# Mutating a minibinder against a putative adenine-specific methylase

The target is a putative adenine-specific methylase, or possibly one domain of it.

Target sequence: MKNRNLNHKDDWKTPDDLYMQLNEEFNFDFDPCPYMHNVEKWNGLEISWGQRNFVNPPYSRKLKDAFVKKAIYESKKNKLCVLLIPVSTSTILFHDFILPNQKEIRFIRGRVKFEGYNTKNEYVRNKVGMHDSMIIVLK

Starting minibinder: MEEEIKKEAFKNLEELIKEVEKKTKNKKLVKKMKRKIRKIKEPHGAISEFMYFARILGLEEFFEGAYDIAYEYMKKLEELE

Predicted starting complex, target first:
Amino acid sequence: MKNRNLNHKDDWKTPDDLYMQLNEEFNFDFDPCPYMHNVEKWNGLEISWGQRNFVNPPYSRKLKDAFVKKAIYESKKNKLCVLLIPVSTSTILFHDFILPNQKEIRFIRGRVKFEGYNTKNEYVRNKVGMHDSMIIVLK
Amino acid sequence: MEEEIKKEAFKNLEELIKEVEKKTKNKKLVKKMKRKIRKIKEPHGAISEFMYFARILGLEEFFEGAYDIAYEYMKKLEELE
Repeated sequence: MKNRNLNHKDDWKTPDDLYMQLNEEFNFDFDPCPYMHNVEKWNGLEISWGQRNFVNPPYSRKLKDAFVKKAIYESKKNKLCVLLIPVSTSTILFHDFILPNQKEIRFIRGRVKFEGYNTKNEYVRNKVGMHDSMIIVLK
Repeated sequence: MEEEIKKEAFKNLEELIKEVEKKTKNKKLVKKMKRKIRKIKEPHGAISEFMYFARILGLEEFFEGAYDIAYEYMKKLEELE
């Protein structure tokens, strides 16, 4: 079964294999942005994080920026934070917040090529992925 | 009092884990989940790891229960203030 991503919506989820690989390496004990967002019962910006955190935030600009800044704050408390976010190297977030505080940046090989039905119910494939991803280790 | 509130959250999470065990044939992944969660001392961390394993198992139906446990845990902590 092919990629289910559609042309007009680009909210991406972390691939299960990638999470499991990172979890074997870092042994995460906390995720401030659990799947299926429920901010009324779980607000990752307002609760204390764990010692080894996996952070795959919402990719809207405001929420992504907030979680990156929170992760930097938590890392200064001697906590490991491993972020999975889109590659965007021309931004103030990257140059003024990520670069000065990162211990390691990893660029994930390959881009997601999506397939799916467009708004005319036509099957489209081999679209260039919506973003490249990077892993940022803060410690 | 805070420790009793944490123990209650972990007890409720264990009940969800038992329900997950009934719903899946992937016993290896459930065992890995249980090992991982039992090493986590803070309920939010344990709940977030539970939700990741439930997602991998295709059992997102348990997310609402997990969020309910997290909500009750925070509500009881706030009442200590």

Every structure and effect described here is computed, and none has been measured in a laboratory.

## Lys32Gly

The change is Lys32Gly, and the predicted hold on the target is neither tighter nor looser. Lys32, in the binder's second helix, forms a salt bridge with the target's Glu24, whereas glycine keeps no stable contact. The bridge appears dispensable, as solvent-exposed ion pairs often are. The starting design remains the parent sequence.

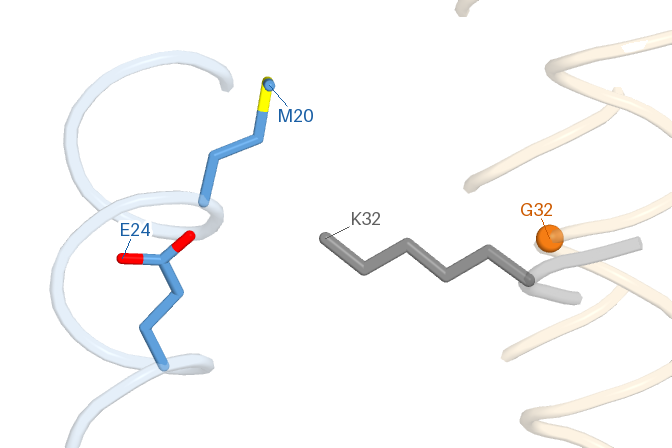
Lys32Gly near the target's Met20 and Glu24, with the old side chain in gray, the new residue in orange and target residues in blue. Throughout, dashed lines are the polar contacts of just the one model drawn; the discussion ignores those that don't recur across predictions.

## Ile47Trp

Provided Ile47Trp is present, the binder's hold is expected to loosen sharply. The binder's Ile47, in the third helix, rests against the target's Trp42, and the mutant has no reliable binding arrangement. An indole ring may be too bulky for this space. The parent sequence keeps isoleucine.

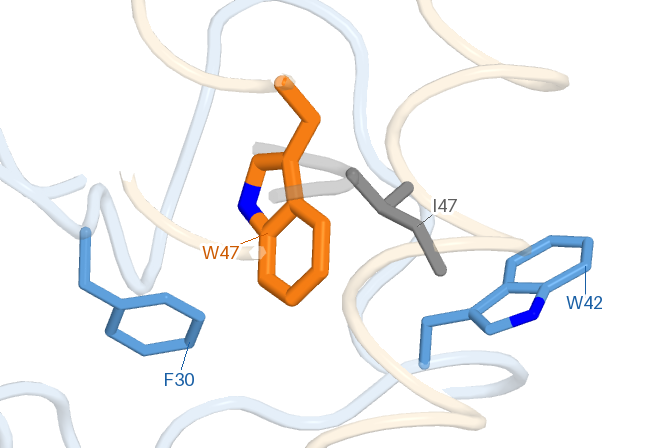
Ile47Trp beside the target's Phe30 and Trp42.

## His44Trp

As a result of His44Trp, predicted affinity decreases. His44, also in the third helix, lies against a hydrophobic patch formed by the target's Phe30, Trp42 and Ile47. The mutant cannot be placed with confidence, which suggests that tryptophan's size outweighs its hydrophobic character here. The mutation is dropped.

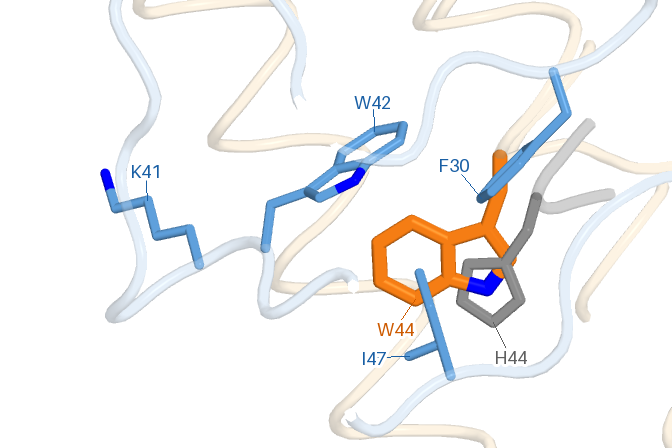
His44Trp with the target's Phe30, Lys41, Trp42 and Ile47.

## Glu60Tyr

With Glu60Tyr, the modelled hold is much looser. Glu60, in the binder's fourth helix, touches the target's Met36, while the mutant's position on the target is uncertain. That modest contact does not explain so large a loss. Glutamate stays.

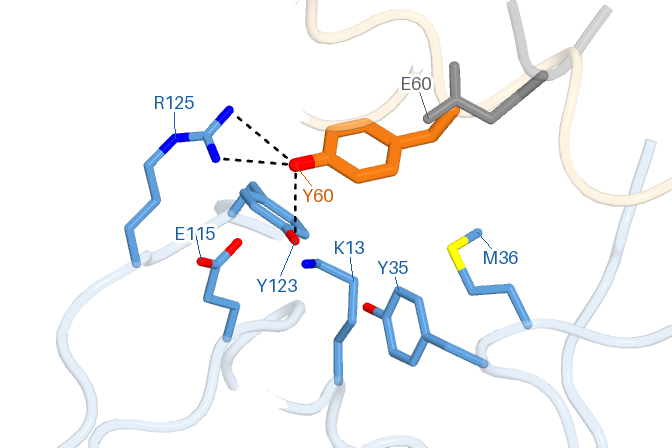
Glu60Tyr amid target residues including Tyr35, Met36 and Arg125.

## Glu49Lys

Provided the binder carries Glu49Lys, its hold is predicted to loosen. Glu49, in the third helix, accepts a hydrogen bond from the target's Tyr19. Lysine cannot accept that bond, and no dependable complex emerges. The site may be unsuited to a positive charge, and the parent sequence is unchanged.

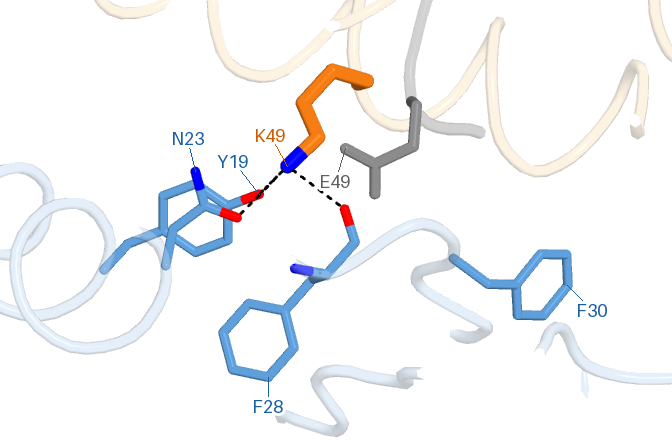
Glu49Lys near the target's Tyr19, Asn23, Phe28 and Phe30.

## Ser48His

As a result of Ser48His, computed affinity falls steeply. Ser48, in the third helix, hydrogen-bonds to the backbone of the target's Asp31 and fits against both that residue and Trp42. The mutant finds no convincing fit, probably because a ring cannot occupy the room left for a small hydroxyl group. Serine is retained.

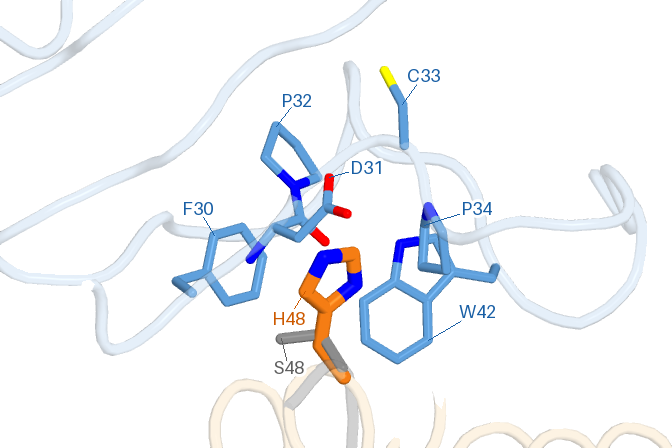
Ser48His, overlaid on the parent's pose, with the target's Phe30, Asp31, Pro34 and Trp42.

## His44Leu

The change is His44Leu, and the predicted hold is tighter. Leucine keeps histidine's contacts with the target's Phe30 and Trp42 but gives up the one with the target's Ile47. The binder's own Ile47 also loses touch with Trp42.

The gain therefore seems to come from the character of the contact: leucine covers the aromatic rings without burying polar atoms, and without tryptophan's bulk. This mutant becomes the parent sequence.

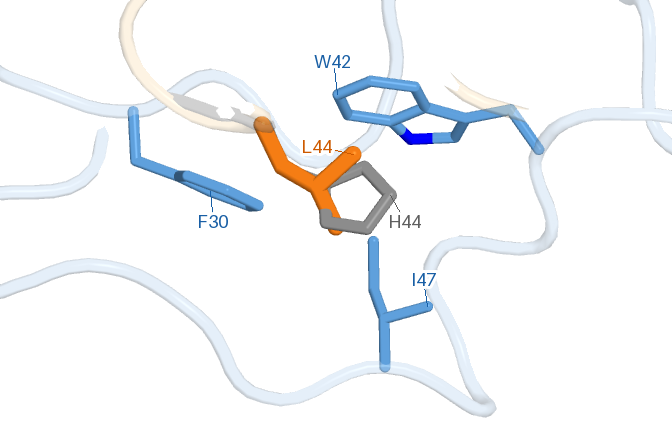
His44Leu with the target's Phe30, Trp42 and Ile47.

## Arg55Glu

Provided Arg55Glu is present, the hold is expected to loosen. In the new parent sequence, Arg55 of the third helix forms salt bridges with the target's Asp16 and Glu115 and leans on Tyr35. Glutamate still meets Tyr35 but brings a negative charge close to both carboxylates, plausibly turning attraction into repulsion. Arginine stays.

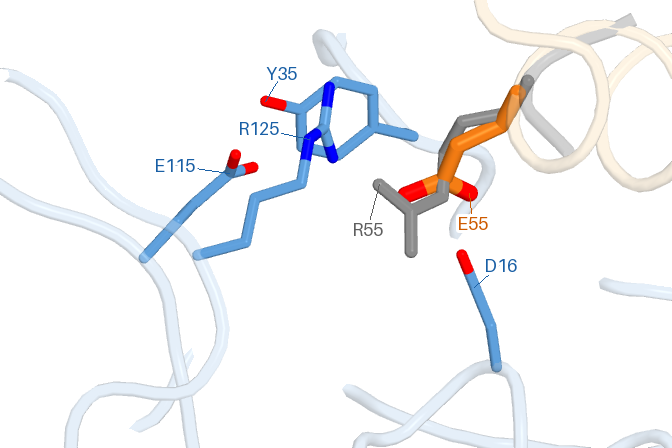
Arg55Glu among the target's Asp16, Tyr35, Glu115 and Arg125.

## Arg55Trp

As a result of Arg55Trp, predicted affinity decreases. Tryptophan preserves the contact with the target's Tyr35 but forms neither salt bridge. Since a neutral replacement also fares worse, the positive charge itself appears valuable. The mutation is not kept.

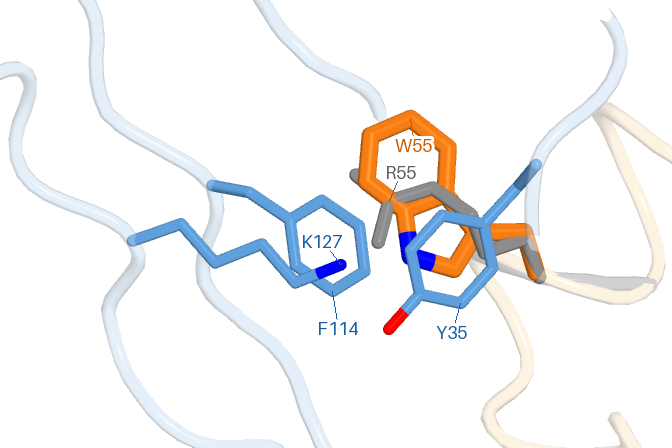
Arg55Trp, with the parent overlaid on the mutant's pose, near the target's Tyr35, Phe114 and Lys127.

## Lys36Leu

With Lys36Leu, the modelled hold is essentially unchanged. Lys36, in the second helix, hydrogen-bonds to the target's Tyr19 and Asn23 and to the backbone of Phe28. Leucine only grazes Asn23, while the binder's Phe53 gains a contact with the target's Met20. Either the hydrogen bonds add little or the new packing offsets their loss. The parent sequence keeps lysine.

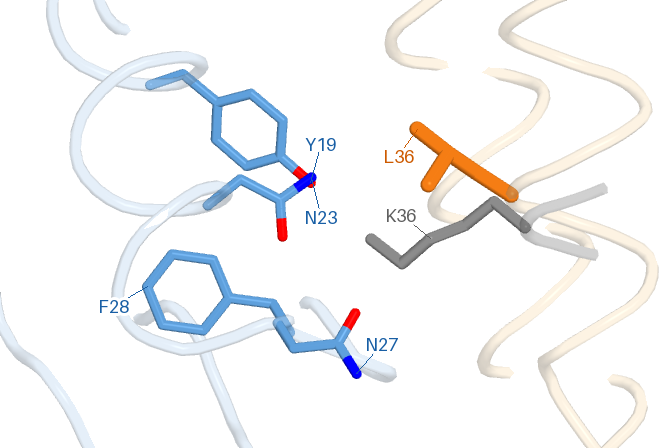
Lys36Leu with the target's Tyr19, Asn23, Asn27 and Phe28.

## Lys36Glu

Provided the binder carries Lys36Glu, its hold is predicted to loosen greatly. No trustworthy complex replaces the one in which lysine makes its hydrogen bonds. Because leucine is tolerated, losing those bonds is unlikely to be the whole cause. More probably, a carboxylate sits poorly near the target's Phe28 backbone oxygen and the generally acidic surface. The mutation is discarded.

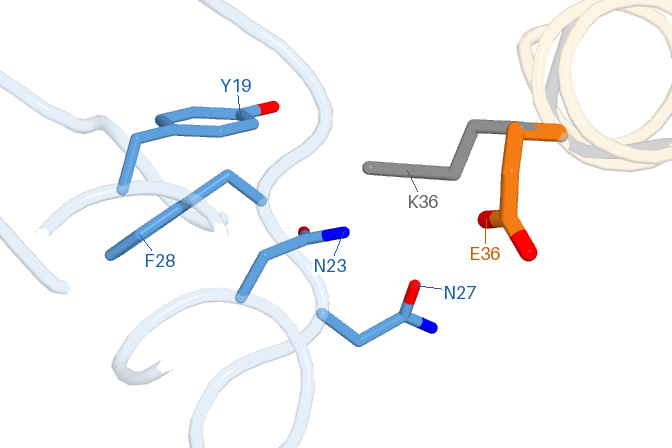
Lys36Glu, overlaid on the parent's pose, with the target's Tyr19, Asn23, Asn27 and Phe28.

## Leu44Asp

As a result of Leu44Asp, computed affinity drops sharply. Leucine covers the target's Phe30 and Trp42, whereas the aspartate mutant has no well-defined placement. Stripping water from a carboxylate to press it against aromatic rings is costly, so the result fits a preference for a medium-sized nonpolar residue. Leucine remains.

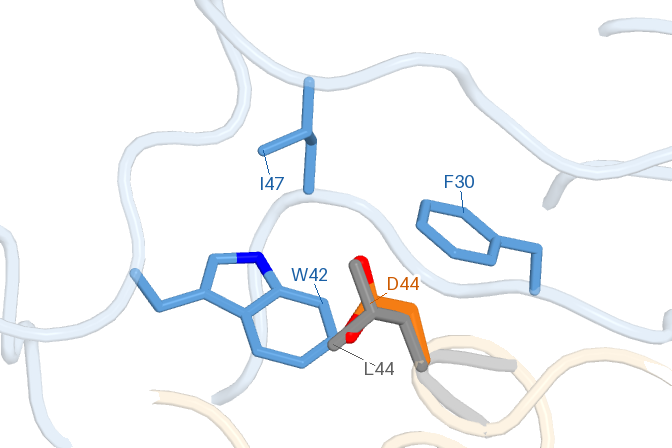
Leu44Asp, overlaid on the parent's pose, with the target's Phe30, Trp42 and Ile47.

## Phe63Leu

The change is Phe63Leu, and the predicted hold is far looser. Phe63, in the fourth helix, lies against the target's Tyr35 and Met36, and the mutant cannot be positioned reliably. Leucine is also hydrophobic, so the reach or flat face of the ring seems to matter. Phenylalanine is kept.

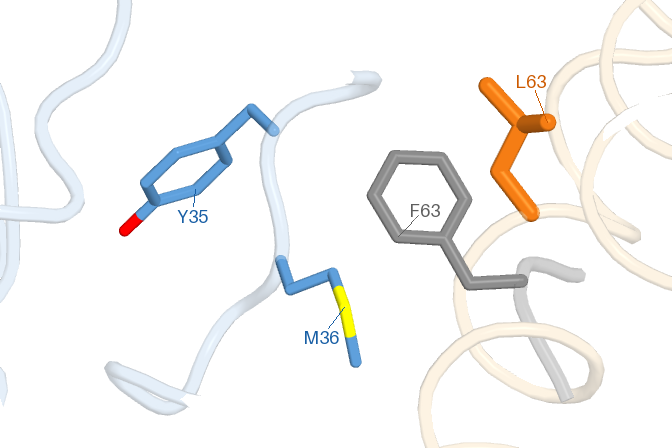
Phe63Leu beside the target's Tyr35 and Met36.

## Met51Gly

Provided Met51Gly is present, the hold is expected to loosen severely. Met51, in the third helix, contacts the target's Pro34, and without it the binding arrangement is uncertain. Glycine removes that packing and may also destabilize a helix that supplies much of the interface. The two effects cannot be separated here, and methionine stays.

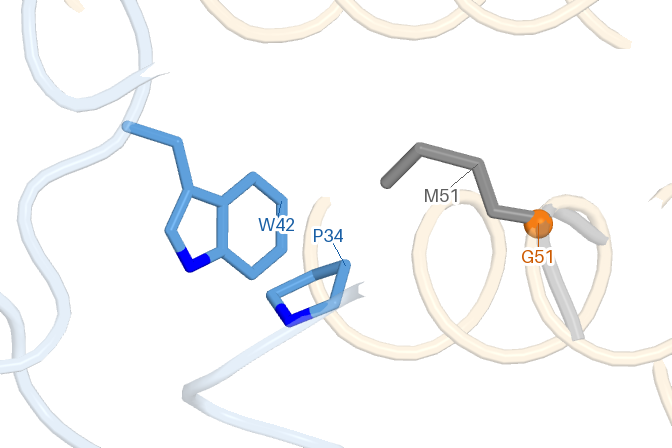
Met51Gly, overlaid on the parent's pose, near the target's Pro34 and Trp42.

## Glu49Arg

As a result of Glu49Arg, predicted affinity decreases greatly. Like lysine, arginine cannot take over glutamate's role as a hydrogen-bond acceptor for the target's Tyr19, and it yields no credible complex. Both results suggest that this site disfavors a positive side chain, even with the target's Asp29 and Asp31 nearby. The parent sequence stands.

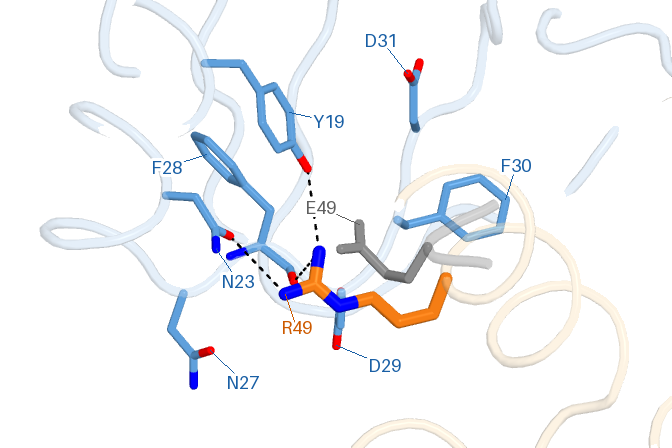
Glu49Arg with target residues including Tyr19, Phe28, Asp29, Phe30 and Asp31.

## Tyr52Lys

With Tyr52Lys, the modelled hold is tighter. In the parent sequence, Tyr52 of the third helix rests on the target's Tyr19 and Met20. Lysine lies along Tyr19 and Phe54 and forms a salt bridge with Asp31. Its hydrocarbon stem can pack against rings while its tip pairs with the carboxylate, which probably accounts for the gain.

Other contacts shift as well. The binder's Tyr67 gains packing against the target's Tyr35 but loses a hydrogen bond to the Pro34 backbone. The binder's Arg55 and Phe63 lose contact with the target's Tyr35 and Met36, respectively. The mutant, which also carries Leu44, becomes the parent sequence.

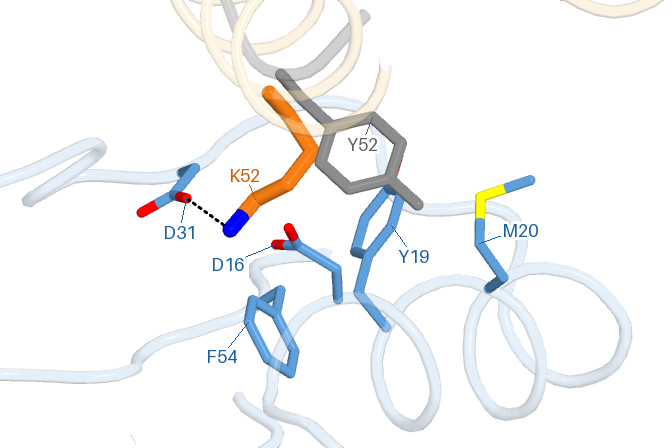
Tyr52Lys with the target's Asp16, Tyr19, Met20, Asp31 and Phe54.

## Glu49Met

Provided the binder carries Glu49Met, its hold is predicted to tighten. In the current parent sequence, Glu49 hydrogen-bonds to the target's Tyr19 and the Phe30 backbone, and touches Tyr19 and Asp29. Methionine gives up the hydrogen bonds and nestles against Tyr19, Phe28, Asp29, Phe30 and Asp31.

The bond to Tyr19 is thus not essential, at least with Lys52 present. A partly buried site would explain all the substitutions here: lysine and arginine bury a charge, glutamate partly compensates through hydrogen bonds, and methionine fills the space without a charge. The mutation is kept.

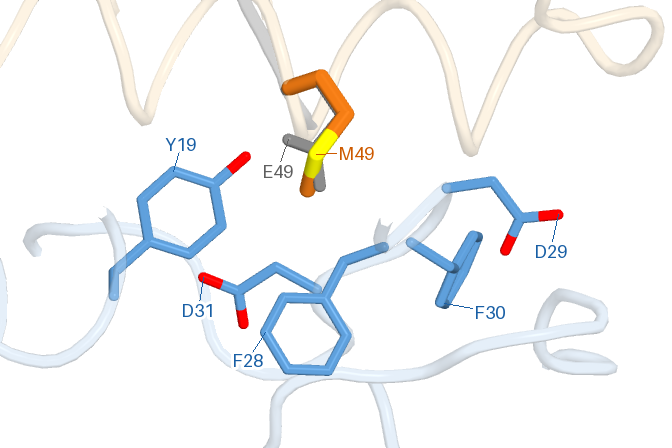
Glu49Met with the target's Tyr19, Phe28, Asp29, Phe30 and Asp31.

## The resulting design

The best design combines His44Leu, Tyr52Lys and Glu49Met, all in the third helix. It is predicted to bind far better than the starting design, and its interface is modelled with confidence.

Final sequence: MEEEIKKEAFKNLEELIKEVEKKTKNKKLVKKMKRKIRKIKEPLGAISMFMKFARILGLEEFFEGAYDIAYEYMKKLEELE

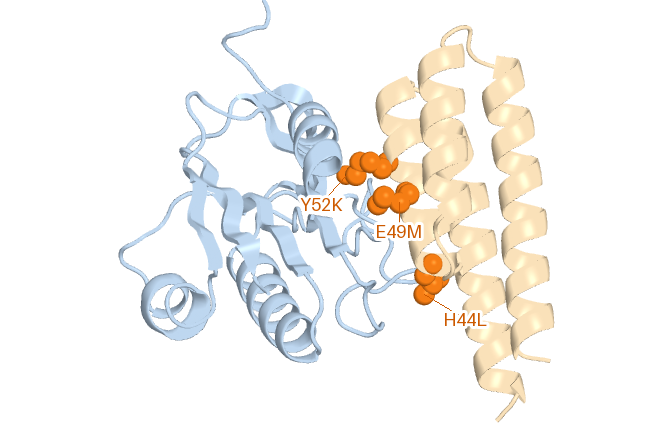
The final complex, with the target in pale blue, the binder in pale orange and the mutated side chains as orange spheres.

## What this target wants from a binder

The predictions favor a third helix that matches nonpolar side chains to the target's loops. The binder's Leu44 covers the target's Phe30 and Trp42, Met49 fills the space between Tyr19 and the stretch from Phe28 to Asp31, and Met51 meets Pro34. Between them, a small Ser48 bonds to the target's Asp31 backbone.

Positive charge is favored where it has an acidic partner within reach: the binder's Lys52 pairs with the target's Asp31, and Arg55 with Asp16 and Glu115. In the fourth helix, the predictions favor keeping Phe63 and Glu60, both against the target's Tyr35 in the final model. The binder's Tyr67, Asp68, Ala70 and Tyr71 extend the interface toward the target's Lys41 and Trp42, but their importance is untested. Binder positions 32 and 36 tolerate glycine and leucine, respectively.

The predictions disfavor large rings at binder positions 44, 47, 48 and 60, negative charge at 36, 44 and 55, and positive charge at 49. They also weigh against giving up the charge at 55, the ring at 63 or the side chain at 51.